Engineer: The target is a type II toxin-antitoxin system RelE/ParE family toxin from the Bacteroidota/Chlorobiota group.

Target sequence: MDESKSLVVEYTSKSLNNALEISSYLRNRFSQKEVDTFYQALSEFEKIINHYPKLYKESKRLKIRRAVLSKVLSVYYRITKNKIVIIAILDNRWDESNKIQK

Starting nanobody sequence: DVQLVESGGGLVQPGGSLRLSCAASGRTVSDYTMGWFRQAPGKAREFVVAIRIDGRTNDAVSLEGRFTISRDNAKNTVYLQINSLRPEDTAVYYCASIRLNIAVTEGLEELMQYWGQGTLVTVSS

Analyst: All structures and outcomes here are computed predictions, with no experimental check.

Engineer: Numbering the nanobody sequentially, what does I98V in CDR3 do?

Analyst: The variant is predicted to bind worse than the starting design, our reference. I98 rests against the target's Y39, whereas with valine the complex cannot be placed reliably. Valine is one carbon shorter, so that extra reach probably matters for covering the aromatic ring.

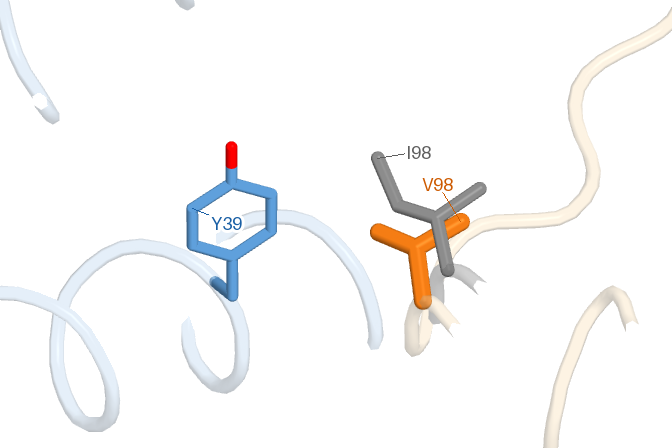
Binder edit I98V beside target Y39, with the old side chain gray, the new one orange and target residues blue. In every panel, a dashed line is a polar contact in that particular model; only those that persist from model to model count as bonds in the text.

Engineer: What about L100F, also in CDR3?

Analyst: It ranks far worse. L100 nestles among the target's Y11, Y39, L42 and E46, and the phenylalanine variant has no dependable binding mode. Both side chains are hydrophobic, so the likely trouble is shape: a broad, rigid ring may not fit where a branched leucine does.

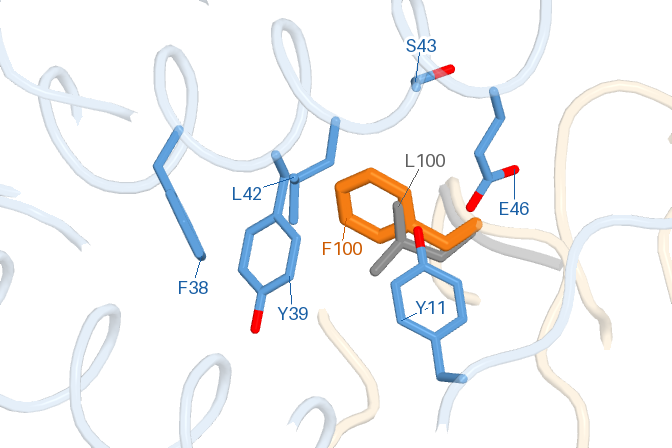
L100F laid onto the earlier pose, among target Y11, Y39, L42 and E46.

Engineer: And R56Q in CDR2?

Analyst: The ranking hardly moves, and the reference stays. R56 only grazes the target's V8, and glutamine makes no lasting contact. In this pose, the positive charge seems to contribute little.

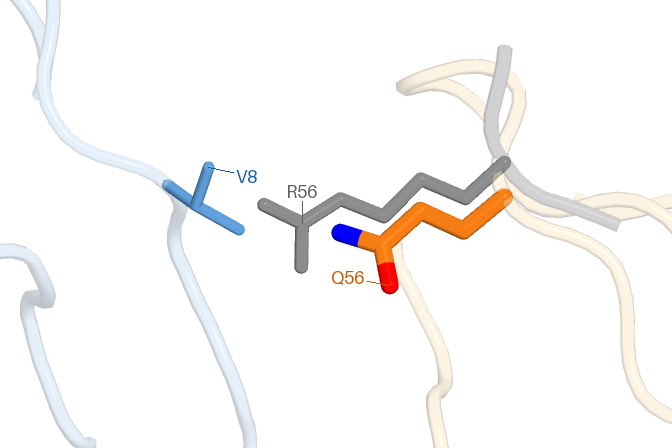
R56Q near target V8.

Engineer: How does D31W in CDR1 fare?

Analyst: The modelled interface deteriorates. D31 lies just within reach of the target's K47, and with tryptophan the pose becomes uncertain. A small acid suits a neighbouring lysine, so losing the charge or adding bulk could be responsible, though such a faint contact is thin evidence.

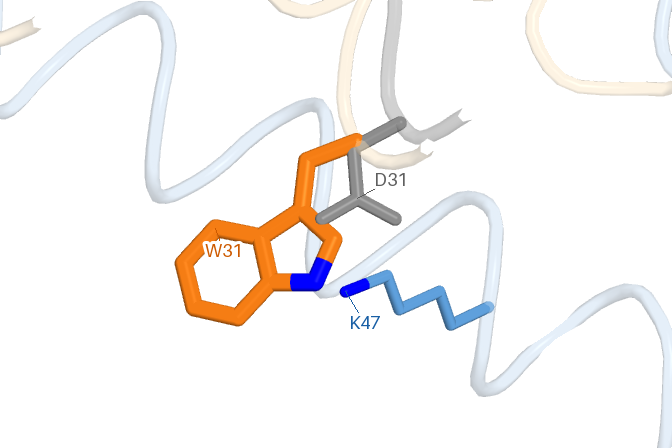
D31W near target K47.

Engineer: What happens with D54I in CDR2?

Analyst: It ranks about level with the reference and is not kept. Aspartate and isoleucine both merely brush the target's V8, so the hydrophobic side chain finds little to bury against. The binder's R52 gains a hydrogen bond to the backbone of target V9, without evident benefit.

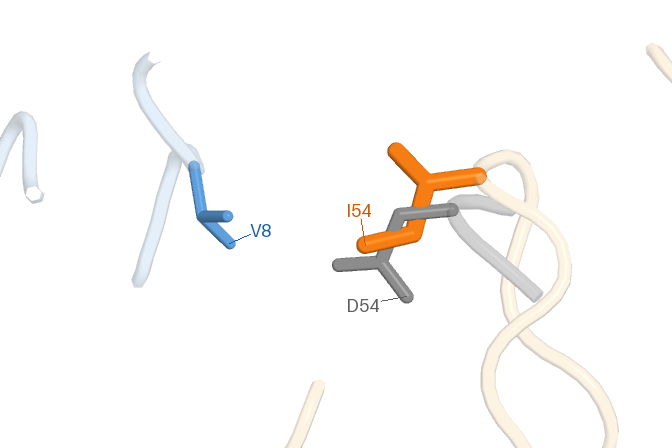
D54I near target V8.

Engineer: Back in CDR3, what does L111F do?

Analyst: Predicted binding is essentially unchanged, so leucine stays. Either side chain lies against L16 and L20 on a target helix. This hydrophobic patch apparently has room for a ring in the current pose, but offers no reward for it.

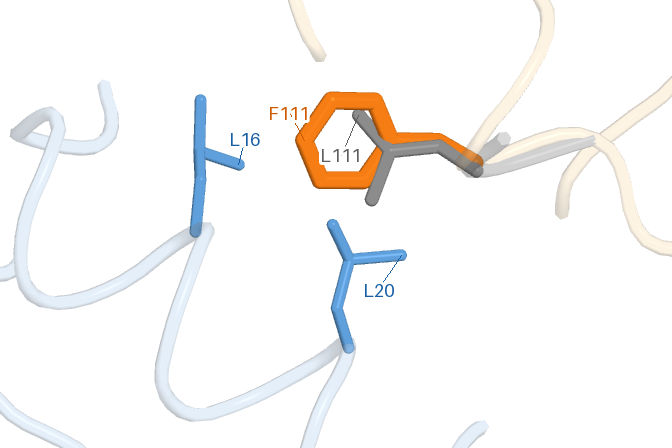
L111F beside target L16 and L20.

Engineer: And I102N in the same loop?

Analyst: That variant ranks worse. I102 leans on the target's Y11, and asparagine leaves the docking uncertain. A polar amide is probably a poor substitute for hydrocarbon against the tyrosine ring.

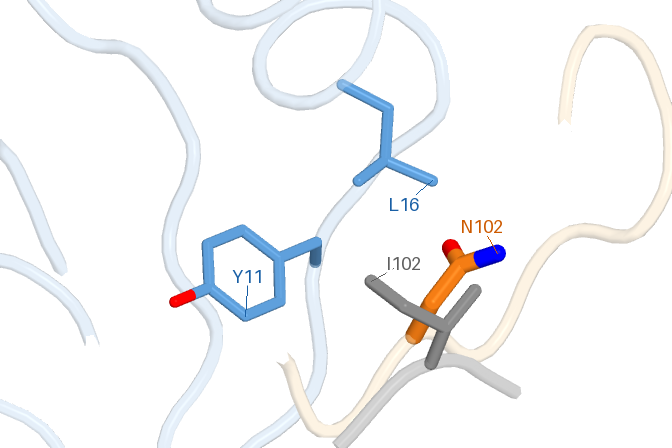
I102N beside target Y11 and L16.

Engineer: What comes of I53P in CDR2?

Analyst: The modelled interface improves, and this variant becomes the reference. I53 only skims the target's E46, and proline has no persistent contact. Elsewhere, the binder's D31 forms a salt bridge with target K47, while L100 loses its packing against E46. Proline restricts the backbone, so it may help indirectly by setting the shape of the loop.

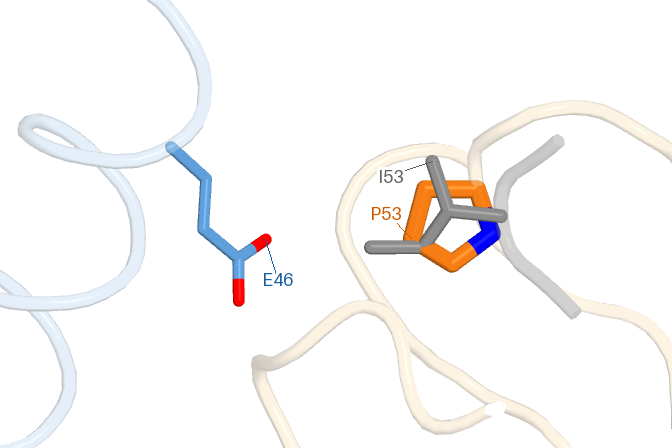
I53P near target E46.

Engineer: With P53 in place, how about A103R in CDR3?

Analyst: It is predicted to bind worse. A103 has no regular partner, whereas arginine lies along the target's E10 and forms a salt bridge with it. The binder also gains contacts from L111 to target L20 and from Q113 to D36, but N101 loses its hydrogen bond to the V9 backbone. Accommodating the long side chain may shift the loop at a cost the new charge pair cannot repay.

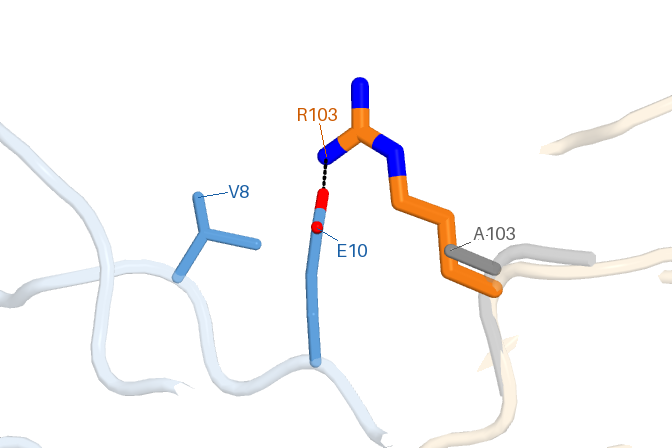
A103R beside target V8 and E10.

Engineer: What does E106P in CDR3 do?

Analyst: This one ranks better and is carried forward as the reference. Neither residue keeps in contact with the target, but the interface rearranges. The binder's R52 and R56 form salt bridges with target E10, and I102 reaches L16. Meanwhile, D31 parts from K47, L100 leaves Y11, and N101 loses its bond to V9.

Proline may favor a useful CDR3 conformation, though these mixed changes do not explain the gain. They do show that losing the V9 bond need not lower the ranking.

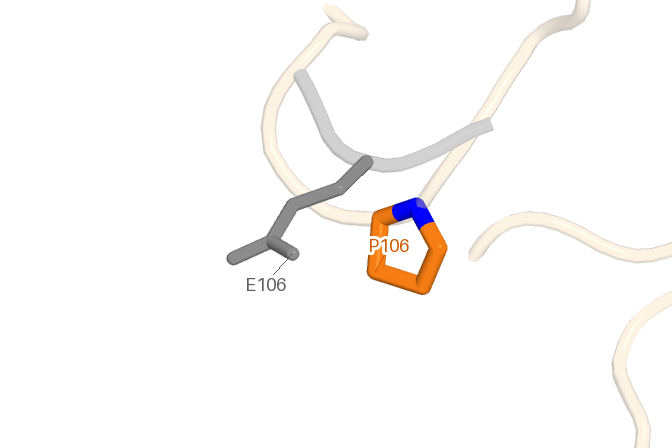
E106P with the old binder laid onto the new pose, and no target residue close enough to draw.

Engineer: What about R56Q in CDR2 together with R99N in CDR3?

Analyst: The pair is predicted to bind better, so both edits enter the reference. Q56 gives up the salt bridge to target E10 and only grazes V8. R99 lies against the target's S43, with its positive charge close to that of K47. N99 instead rests on Y39, hydrogen bonds to Q40, and bonds through its backbone to S43. The binder's L100 also picks up S43, and N101 regains its bond to V9.

Replacing charge repulsion with a short hydrogen-bonding side chain is a plausible explanation. However, R56Q alone was neutral on a different reference, where R56 had no salt bridge, so neither edit can take sole credit.

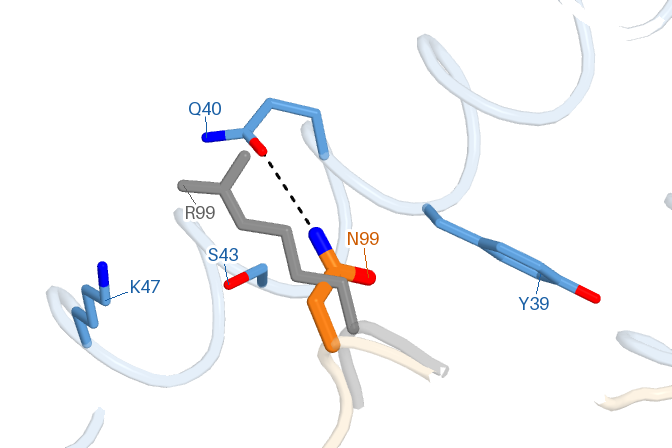
R99N among target Y39, Q40, S43 and K47.

Engineer: How does L108V in CDR3 compare with that reference?

Analyst: It ranks worse. Leucine and valine both touch the target's L16, so the contacts alone do not account for the drop. The shorter valine may cover that hydrophobic surface less fully.

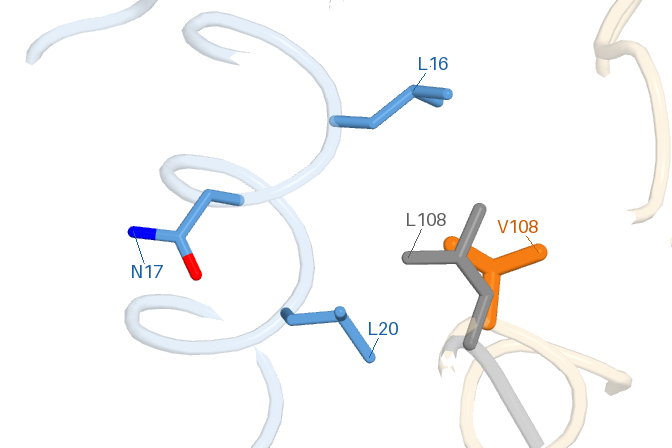
L108V beside target L16, N17 and L20.

Engineer: And R52K in CDR2 with L100Q in CDR3?

Analyst: The modelled interface deteriorates sharply. In the reference, R52 has only a glancing contact with target E10, while L100 sits against Y39, L42, S43 and E46. The variant yields no trustworthy pose. Lysine retains the charge, whereas glutamine puts a polar group into a closely packed site. That makes L100Q the likelier cause, although the edits are not separated.

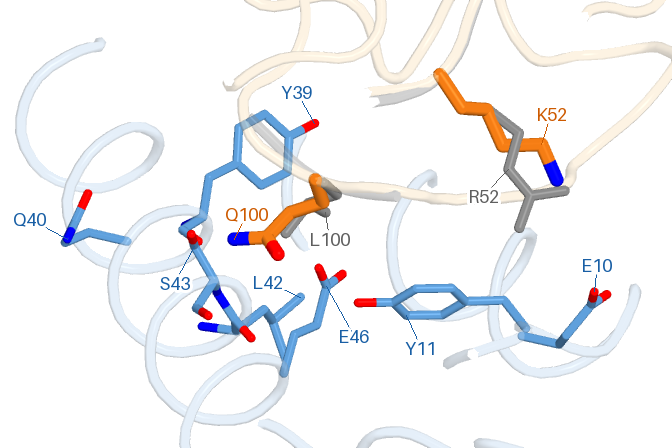
R52K and L100Q laid onto the earlier pose, with target E10, Y39, L42, S43 and E46.

Engineer: What happens when L108S and L111F are combined in CDR3?

Analyst: Predicted binding is much worse. S108 loses the contact that leucine makes with target L16. In this reference, L111 nestles against A19, L20 and Y39, and its backbone hydrogen bonds to Y39, whereas F111 contacts just L16 and L20. The binder's N101 also loses its bond to V9.

A small polar serine probably leaves L16 poorly covered, consistent with the valine result. But L111F was neutral when leucine sat differently, so it may contribute to the loss here.

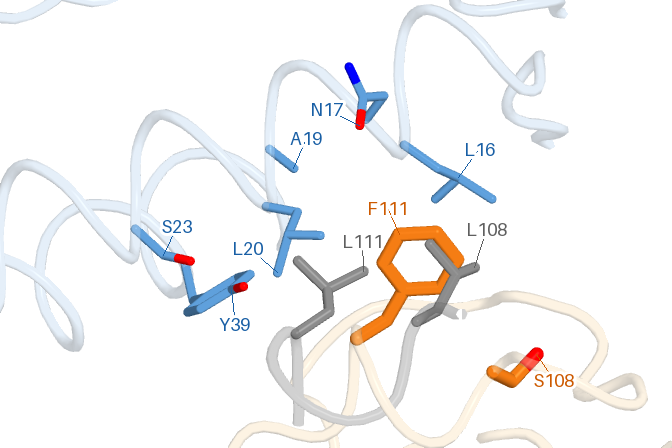
L108S and L111F beside target L16, A19, L20 and Y39.

Engineer: What about L111D by itself?

Analyst: It ranks far below the reference. Leucine's fit against the target's A19, L20 and Y39 gives way to a complex with no reliable arrangement. Aspartate is shorter, and its charge is costly to remove from water. Since phenylalanine was tolerated earlier, the position seems to need hydrophobic character.

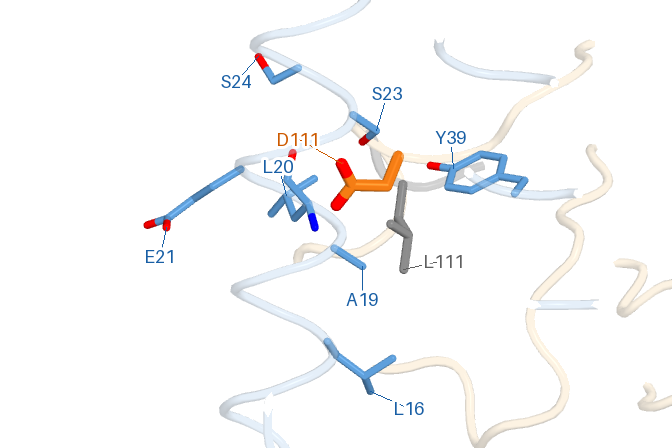
L111D laid onto the earlier pose, near target A19, L20 and Y39.

Engineer: And G107E with Y114F, both in CDR3?

Analyst: The variant is predicted to bind far worse. G107 lightly touches the target's L20, while glutamate has no stable contact. Y114 hydrogen bonds to target D36, and phenylalanine, lacking the hydroxyl, loses that contact. The binder's N99 gains packing against S43, which does not compensate. The lost bond could matter, as could replacing a glycine that may let the loop turn, and this pair cannot distinguish them.

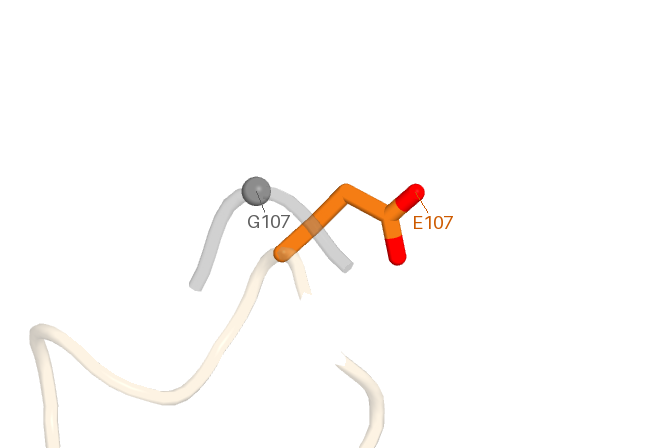
G107E, with no target residue close enough to draw.

Engineer: Which design comes out best overall?

Analyst: The one carrying I53P, R56Q, R99N and E106P. It ranks far better than the start, and its interface is predicted with confidence.

Final sequence: DVQLVESGGGLVQPGGSLRLSCAASGRTVSDYTMGWFRQAPGKAREFVVAIRPDGQTNDAVSLEGRFTISRDNAKNTVYLQINSLRPEDTAVYYCASINLNIAVTPGLEELMQYWGQGTLVTVSS

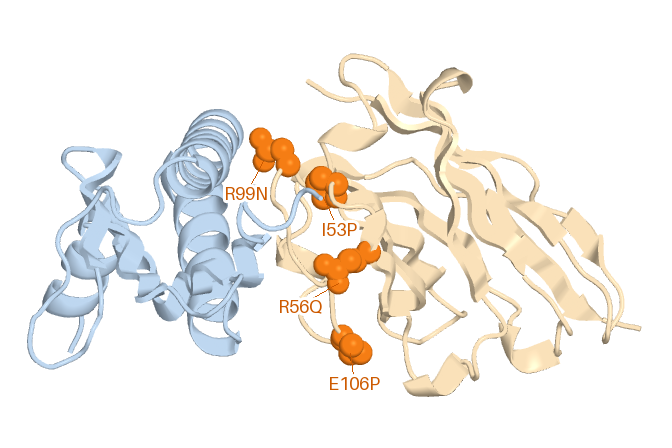
The final complex, with the target pale blue, the binder pale orange and side chains that differ from the start shown as orange spheres.

Engineer: So what does this target want from a binder?

Analyst: The predictions favor a CDR3 that covers the target's helical surface with well-fitted aliphatic side chains. Binder I98 meets Y39, L100 sits among Y39, L42, S43 and E46, and I102 covers Y11 and L16. L108 also lies on L16, and L111 rests against A19, L20 and Y39.

Around these, they favor neutral hydrogen-bonding residues: N99 to the target's Q40 and S43, N101 to the V9 backbone and E46, and Q113 and Y114 to D36. Proline is favored at binder positions 53 and 106, probably through loop shape.

They disfavor shortening I98 or L108, a ring at 100, tryptophan at 31, and polar or charged replacements at 102 and 111. Combined edits also counsel caution over polar residues at 100 or 108, positive charge at 99 near target K47, and changing G107 or Y114. Finally, an added salt bridge is no guarantee of better predicted binding, as arginine at 103 shows.